# Interface variants of a minibinder against a bacterial phosphoesterase

## The starting interface

The starting design was a 67-residue minibinder directed at a bacterial phosphoesterase.

Target sequence: MRIAVLSDSHDHIANLHRAVQMANQHRAELLLHCGDLISSFMLPYLHAFQGPVHLVYGNNIGDQHLIATRCGAIFGNLHHHGCHHGTICLPALRIACHHYPAFARELACSGHFDLVCYGHDHLFHSEQIGDCLLVNPGELLGKDAAPTFALVDTEHKTVQRLAVGTQMLIDS

Starting binder sequence: MKEFYSENGELFIVGPMGIPFTPEDLRSMIRSALRRSRDDPAEVDEMVAYFRANGYDEYAERLERER

In silico complex, binder last:
């Protein structure tokens, strides 16, 4: 399964918009956002993903009421887990998403998940712990580093770091 | 631009890019751009350009006044 993993957008509309377009162009089947989306006005950009989206809160939450009432309603493909973490169990794939690195590492070490995704520290990281991939996609904000997301292939256990905001990625 | 009401009666505005926003969403974008402008002054310029490109001229003008 091809999974787009995004995090730490911090209200950066242009970078989130481009990341979702790229995820659709790469035919990702699932999108995970590991927290710090922040404001509810970011939700329409996630909604443009051509598939299910799962998201969690980070340490910067925004308007919880608006996010909770709009996810699964007007933005029907958005599945907000309602806290800093969530699990997605598919017939052949067990996924955890947790905003905080220390908890994500514990989940990856548990042996219960095939993929664990996290955020918070804005640092791209990819590591295999036993049979589990532990992934931080970096930040979409682009303040501390170039804005990135990850494209994960769970069948081949590969992680590709994709940069947003380049001239070649803006075309058409 | 096109307007529609959700099942709960909330007004949404859809610009040329097809993305639905409420008037409160558009005002929240202004507040967010102003909050971040100390660390990224170009953020306000990008948001003004975004509002004008999508036909939200009154929100672009408000952001210009408040910057």
């Amino acid at each position: 399964m091809r999974i787009a993993v995004l995090s730490d957008s911090h209200d950066h509309i242009a970078n989130l918009h481009r990341a979702v377009q790229m995820a659709n162009q790469h035919r990702a089947e699932l999108l995970l956002h590991c927290g710090d989306l922040i404001s509810s006005f970011m939700l329409p950009y996630l909604h443009a993903f051509q598939g299910p989206v799962h998201l969690v809160y980070g340490n910067n939450i925004g308007d919880q009421h608006l996010i909770a009432t709009r996810c699964g309603a007007i933005f029907g493909n958005l599945h907000h887990h309602g806290c800093h973490h969530g699990t997605i169990c598919l017939p052949a794939l067990r996924i955890a998403c947790h905003h905080y690195p220390a908890f994500a590492r514990e989940l990856a070490c548990s042996g219960h998940f095939d993929l664990v995704c996290y955020g918070h520290d804005h640092l791209f990281h990819s590591e295999q712990i036993g049979d589990c991939l532990l992934v931080n996609p970096g930040e979409l904000l682009g303040k501390d580093a170039a804005p990135t997301f990850a494209l994960v292939d769970t069948e081949h256990k590969t992680v590709q770091r994709l940069a947003v905001g380049t001239q070649m990625l803006i075309d058409s | 631009m096109k307007e529609f009401y959700s099942e709960n009666g909330e007004l949404f505005i859809v610009g040329p890019m097809g993305i639905p926003f409420t008037p409160e969403d558009l005002r929240s974008m202004i507040r967010s751009a102003l909050r971040r402008s100390r660390d990224d002054p170009a953020e306000v310029d990008e948001m003004v350009a975004y509002f004008r490109a999508n036909g939200y001229d009154e929100y672009a003008e408000r952001l210009e006044r408040e910057r």

Nothing was measured in the laboratory: all structures and effects on binding were computed.

The binder's strands laid Phe4 and Phe12 on target Ile74 and paired Glu10 with target Arg70. The following loop, including Ile19 and Phe21, covered target Phe41, Pro44 and Tyr45. Helix 1 crossed Phe41 and reached target Asp11 and Lys143, while Tyr50 in helix 2 hydrogen-bonded to Tyr45. Each candidate carried several swaps and was compared with the parent, the best design up to that point.

## The central loop and helices

The swaps p.Phe21Leu + p.Asp25Ser + p.Asp39His seemed to diminish predicted affinity sharply. No reliable pose emerged. Binder Phe21 had covered target Phe41, Pro44 and Tyr45, while Asp25 and Asp39 had formed salt bridges with target Arg70 and Lys143. Losing the ring, the charges or both could have been responsible.

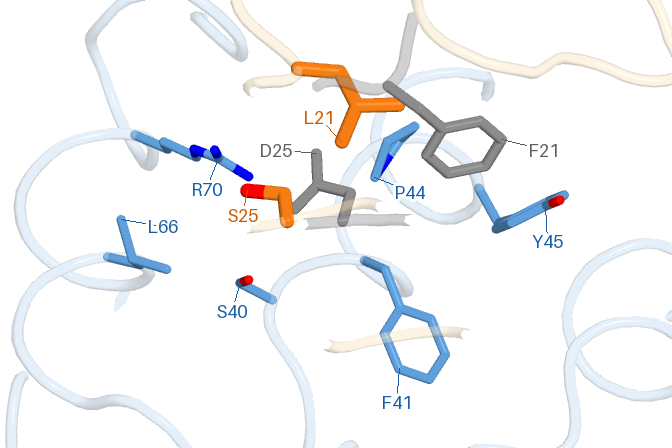
Swaps p.Phe21Leu + p.Asp25Ser, overlaid on the parent's pose near target Phe41, Tyr45 and Arg70, with old side chains gray, new ones orange and target residues blue. Here and below, any dashes link polar atoms that lie close in one sampled model; only those that persist from model to model count as bonds in the text.

In the p.Ile19Glu + p.Thr22Lys variant, predicted recognition of the target was much poorer. The complex could not be modelled with confidence. Glutamate probably suited the target's Pro44 and Tyr45 less well than the nonpolar isoleucine had, and lysine may have been repelled by target Arg70, which Thr22 had grazed.

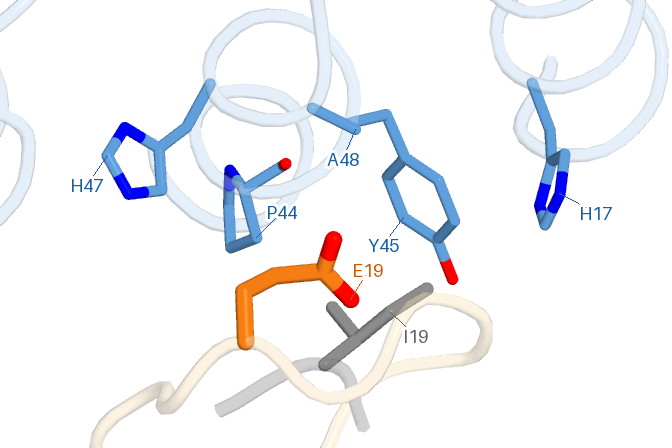
Swap p.Ile19Glu, overlaid on the parent's pose near target Pro44 and Tyr45.

With p.Glu46Gln + p.Tyr50Ile + p.Phe51Leu, modelled binding appeared enhanced. Binder position 50 exchanged its hydrogen bond to target Tyr45 for packing against target Ile13 and Leu169, plausible partners for a branched hydrocarbon. Position 46, previously without a stable partner, hydrogen-bonded to the backbone of target Gln167; position 51 stayed off the interface. The pose shifted, releasing the strand contacts but adding loop contacts, including a hydrogen bond from Thr22 to target Arg70. This candidate became the parent.

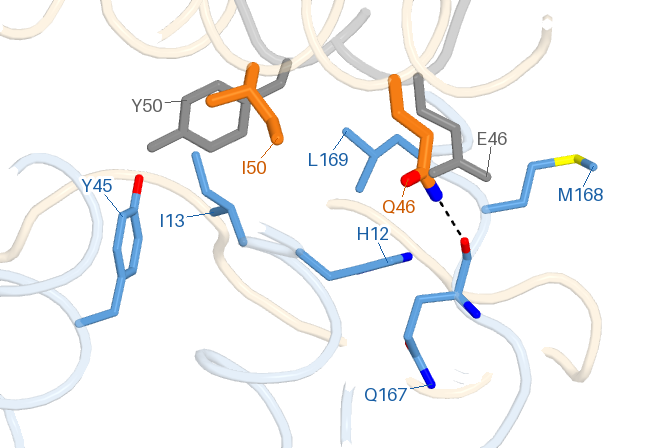
Swaps p.Tyr50Ile + p.Glu46Gln near target Ile13, Tyr45, Gln167 and Leu169.

The computed verdict on p.Met17Arg + p.Phe21Tyr was improved binding. Binder Tyr21 kept the ring packing on target Phe41 and hydrogen-bonded to target Tyr45, which phenylalanine had only packed against. Arg17 brushed target Asp171 and Ser172, where methionine had made no lasting contact. Another shift cost some loop packing but returned binder Phe4 to Ile74 and Glu10 to Arg70, and bonded Asn8 to the backbone of target Thr69. Both swaps were carried forward.

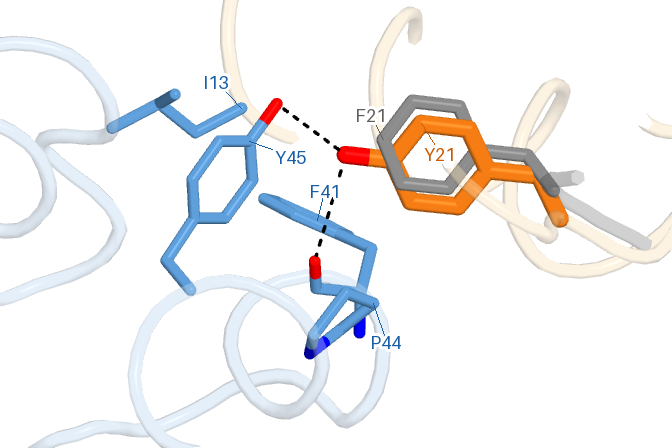
Swap p.Phe21Tyr near target Phe41, Pro44 and Tyr45.

## Strand 2 and helix 2

The pair p.Phe12Asp + p.Gln46His lowered predicted affinity. Binder Phe12 had rested on target Arg70 and Ile74, whereas Asp12 made a backbone hydrogen bond to target His17 in a shifted pose. Position 46 traded a hydrogen bond, by then to target His12, for packing on target Ala14. Binder Phe4, Asn8 and Glu10 also lost their partners, suggesting that the ring had helped seat the strands.

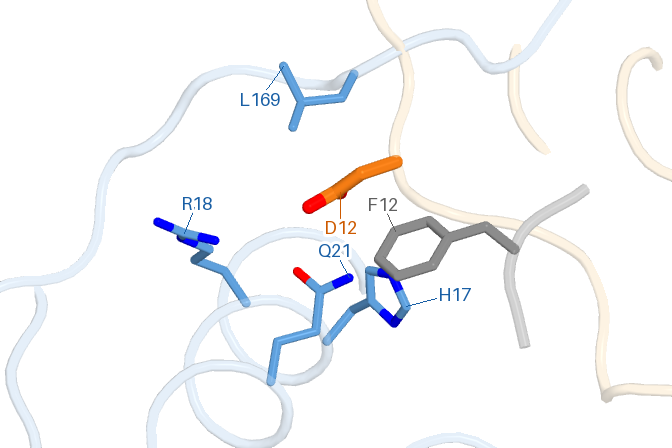
Swap p.Phe12Asp near target His17, Arg18 and Gln21, with the parent overlaid on the new pose.

For p.Glu10Phe + p.Ala49Glu, computed recognition was far poorer. The salt bridge to target Arg70 disappeared, as did Ala49's light touch on target Leu169, and neither replacement found a partner. The binder shifted and lost further strand contacts, consistent with Glu10 acting as an anchor.

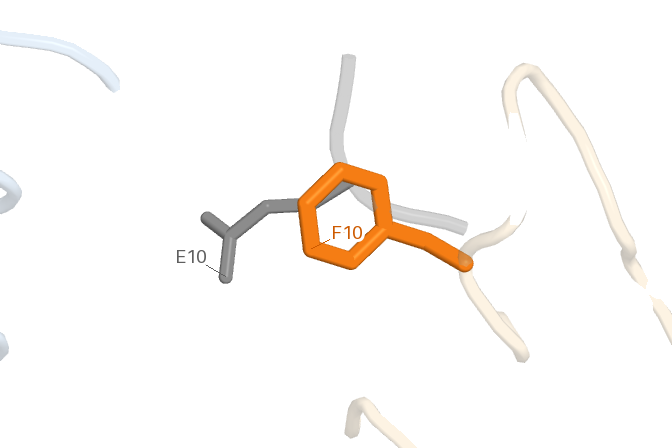
Swap p.Glu10Phe, with the parent overlaid on the new pose and no target residue close enough to draw.

In the presence of p.Glu10Phe + p.Gln46Tyr + p.Met47Gln, predicted binding appeared greatly diminished. No dependable pose was obtained. The swaps removed the acid paired with target Arg70 and the amide bonded to target His12, and made polar a position that had packed on target Ile13.

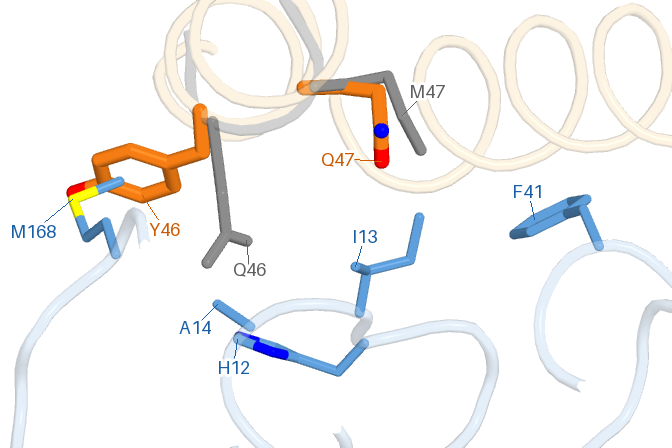
Swaps p.Gln46Tyr + p.Met47Gln, overlaid on the parent's pose near target His12 and Ile13.

## The helices and the Arg70 site

For p.Arg27Asp + p.Glu43Ala + p.Asn54Asp, the prediction was improved binding. Binder position 27 remained out of contact, position 43 lost a marginal touch on target His12, and position 54 still skimmed target Tyr45. Elsewhere, Pro20 gained packing on target Pro44 and Arg36 lost packing on target Asp11. These small changes did not explain the gain. The candidate replaced the parent.

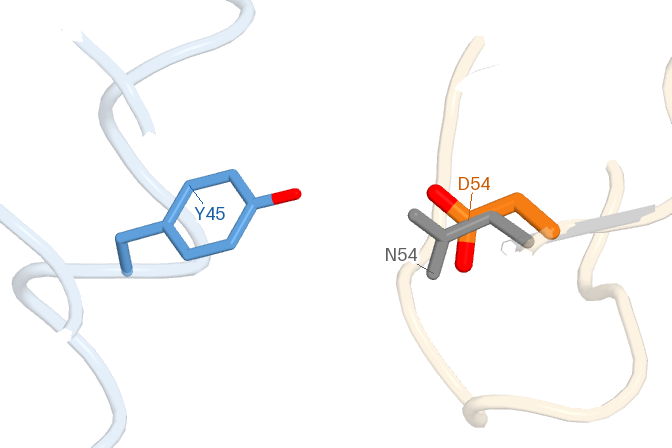
Swap p.Asn54Asp beside target Tyr45.

The combination p.Ser32Gly + p.Arg36Gly + p.Ile50Met seemed to cut predicted affinity steeply. The binder could not be placed reliably. Ser32 had hydrogen-bonded to target Asp11 and lain against Phe41, Arg36 had packed on target His12, and Ile50 on target Ile13 and Leu169. Besides removing side chains, the glycines may have destabilized helix 1.

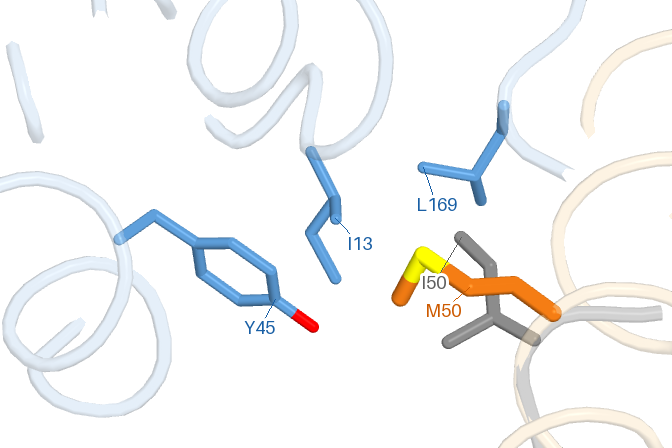
Swap p.Ile50Met, overlaid on the parent's pose near target Ile13, Tyr45 and Leu169.

In the p.Glu10Arg + p.Met29Arg variant, modelled recognition was much poorer. Again the pose was unresolved. One arginine reversed the charge facing target Arg70, and the other put a charge where methionine had packed on target Phe41. Either could have been unfavorable.

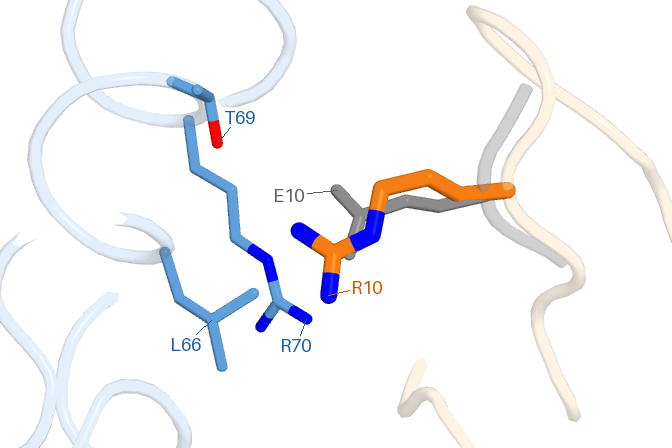
Swap p.Glu10Arg, overlaid on the parent's pose near target Leu66, Thr69 and Arg70.

With p.Arg36His + p.Gln46Leu + p.Asp54Gly, computed binding appeared strongly diminished. The binder adopted a different pose. Position 36 left target His12 to hydrogen-bond with the backbone of target His10, position 46 grazed target Ala14 instead of His12, and Gly54 no longer reached target Tyr45. The rearrangement obscured which swap mattered.

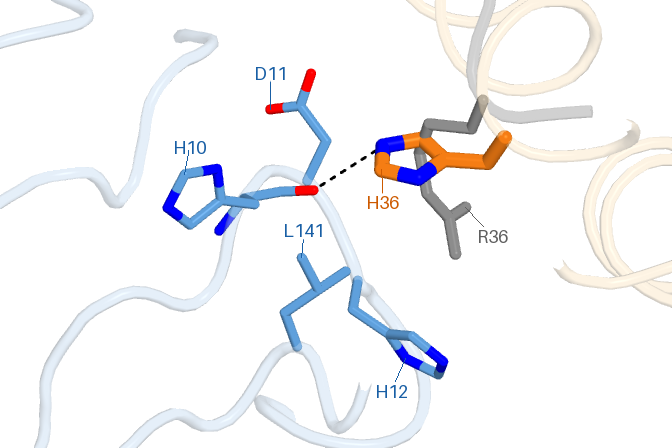
Swap p.Arg36His near target His10, Asp11 and His12.

The predicted verdict on p.Glu10Ser + p.Gln46Ala was reduced binding. Neither small side chain held a contact, and binder Asn8 lost its bond to target Thr69. Since Gln46 had only grazed target His12, the missing salt bridge to target Arg70 was the likelier cause.

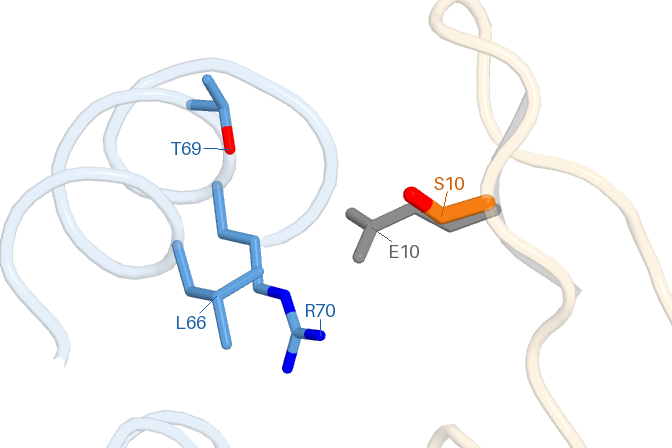
Swap p.Glu10Ser near target Leu66, Thr69 and Arg70.

## The loop and helix 1

The swaps p.Ile19Leu + p.Asp39Tyr markedly weakened predicted affinity. Leucine retained the packing on target Pro44 and Tyr45, but tyrosine merely rested against target Lys143, where aspartate had formed a salt bridge. Binder Thr22 also lost its bond to target Arg70. The lost charge pair was a plausible cause, although an effect of leucine's shape was not excluded.

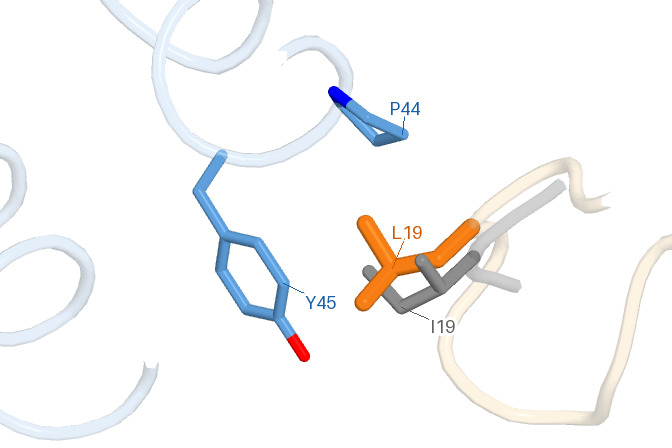
Swap p.Ile19Leu beside target Pro44 and Tyr45.

For p.Pro20Trp + p.Arg36Tyr, computed recognition was far poorer. Binder position 20 moved from target Pro44 and Phe75 to Ile74, and position 36 left target His12 to pack on His10 and bond to its backbone. The bulky rings may have forced the accompanying shift, which broke the links to target Thr69 and Lys143.

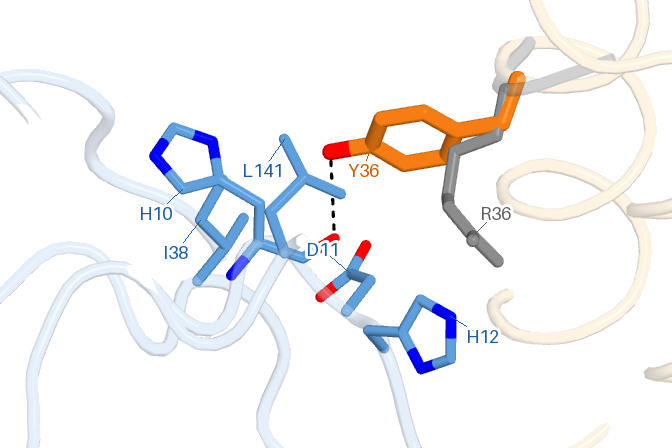
Swap p.Arg36Tyr near target His10, Asp11 and His12.

In the presence of p.Arg17Lys + p.Tyr21Ser + p.Glu24Asp, modelled binding appeared severely diminished. None of the new side chains engaged the target. Arg17 and Glu24 had only brushed target Leu169 and Leu66, so losing Tyr21's packing on target Phe41 and bond to Tyr45 probably mattered most. New contacts elsewhere, including binder Met29 on target Ile13, did not compensate.

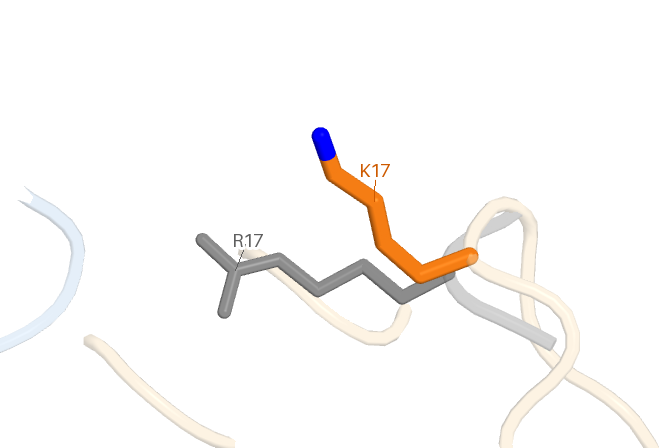
Swap p.Arg17Lys, with the parent overlaid on the new pose and no target residue close enough to draw.

## The strands and the Phe41 patch

The computed verdict on p.Phe4Tyr + p.Phe12Trp was reduced binding. Both rings kept their partners, target Ile74 for Tyr4 and target Arg70 and Ile74 for Trp12, which also reached target Phe75. Binder Asn8, however, lost its bond to target Thr69, perhaps because the larger rings nudged the strands.

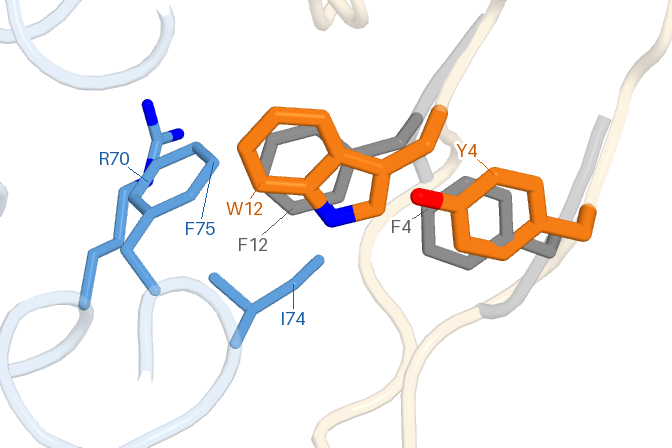
Swaps p.Phe12Trp + p.Phe4Tyr near target Arg70, Ile74 and Phe75.

The pair p.Glu10Ala + p.Arg17Tyr seemed to lower predicted affinity greatly. Alanine could not pair with target Arg70, and tyrosine lost the arginine's slight contact with target Leu169. Binder Tyr21 gained packing on target Tyr45, but Asn8 again released target Thr69, suggesting that this bond relied on the nearby salt bridge.

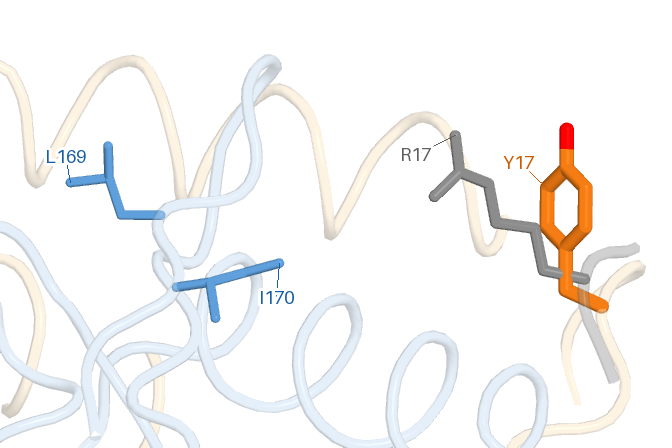
Swap p.Arg17Tyr near target Leu169 and Ile170.

In the p.Phe4Tyr + p.Glu10Phe + p.Phe12Leu variant, predicted recognition was much poorer. As the pose shifted, Tyr4 left target Ile74, Leu12 only grazed it, and Phe10 skimmed target Thr69 instead of pairing with Arg70. The strands had apparently lost both their packing and their charged anchor.

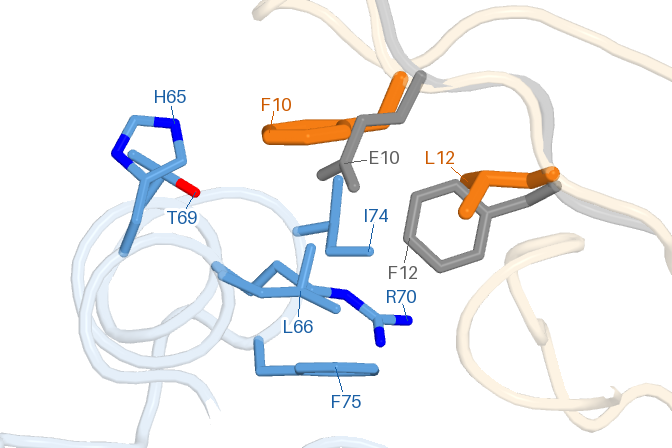
Swaps p.Glu10Phe + p.Phe12Leu near target Thr69, Arg70 and Ile74.

With p.Tyr21Ile + p.Ser32Phe, computed binding appeared greatly diminished. No credible pose was found. The swaps removed the hydroxyls that had bonded to target Tyr45 and Asp11, and phenylalanine may have crowded the spot beside target Phe41 where serine had fitted.

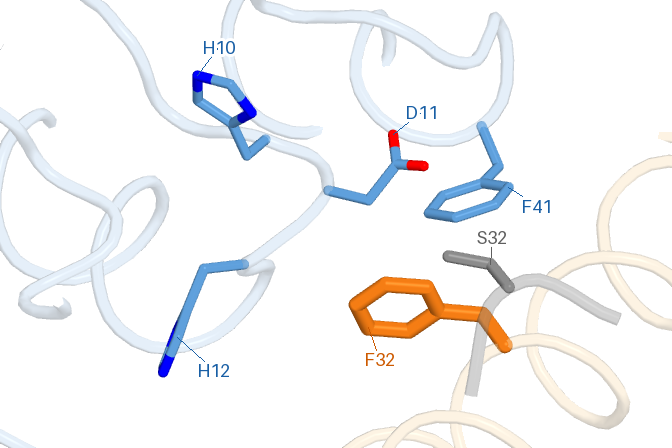
Swap p.Ser32Phe, overlaid on the parent's pose near target Asp11, His12 and Phe41.

## What the predictions favored

The best design carried p.Met17Arg + p.Phe21Tyr + p.Arg27Asp + p.Glu43Ala + p.Glu46Gln + p.Tyr50Ile + p.Phe51Leu + p.Asn54Asp. It was predicted to bind far better than the starting design, with a confidently modelled interface.

Final binder sequence: MKEFYSENGELFIVGPRGIPYTPEDLDSMIRSALRRSRDDPAAVDQMVAILRADGYDEYAERLERER

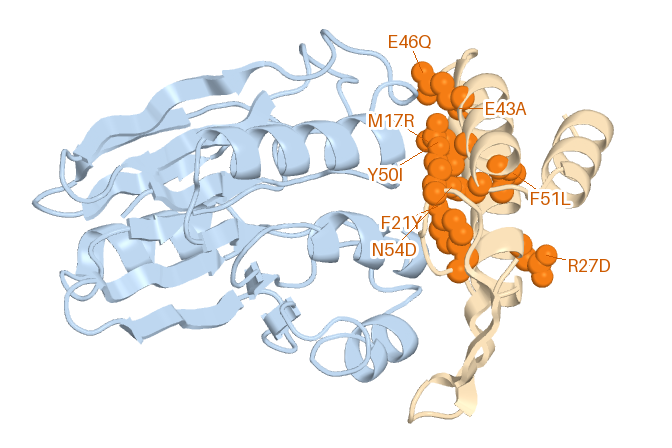
The final complex, with the target pale blue, the binder pale orange and side chains that differ from the start as orange spheres.

Because no swap was tested alone, the preferences at each position remained inferences. The predictions favored a largely nonpolar center: binder Tyr21 and Met29 on target Phe41, Ile19 and Pro20 around target Pro44, and the Tyr21 hydroxyl directed at target Tyr45. On the flanks, they favored phenylalanines at binder positions 4 and 12 over target Ile74, and Met47 and Ile50 on the patch formed by target Ile13 and Leu169.

Around this packing, they favored acids at binder positions 10 and 25 for target Arg70 and at 39 for target Lys143, a small hydrogen-bonding Ser32 and a basic Arg35 for target Asp11, and Arg36 against target His12. Every candidate that replaced Glu10 fared worse. The predictions also argued against charges at nonpolar contacts, glycines in the helices, loss of the ring at position 21, and bulkier rings at positions that already fitted, even when these made new contacts.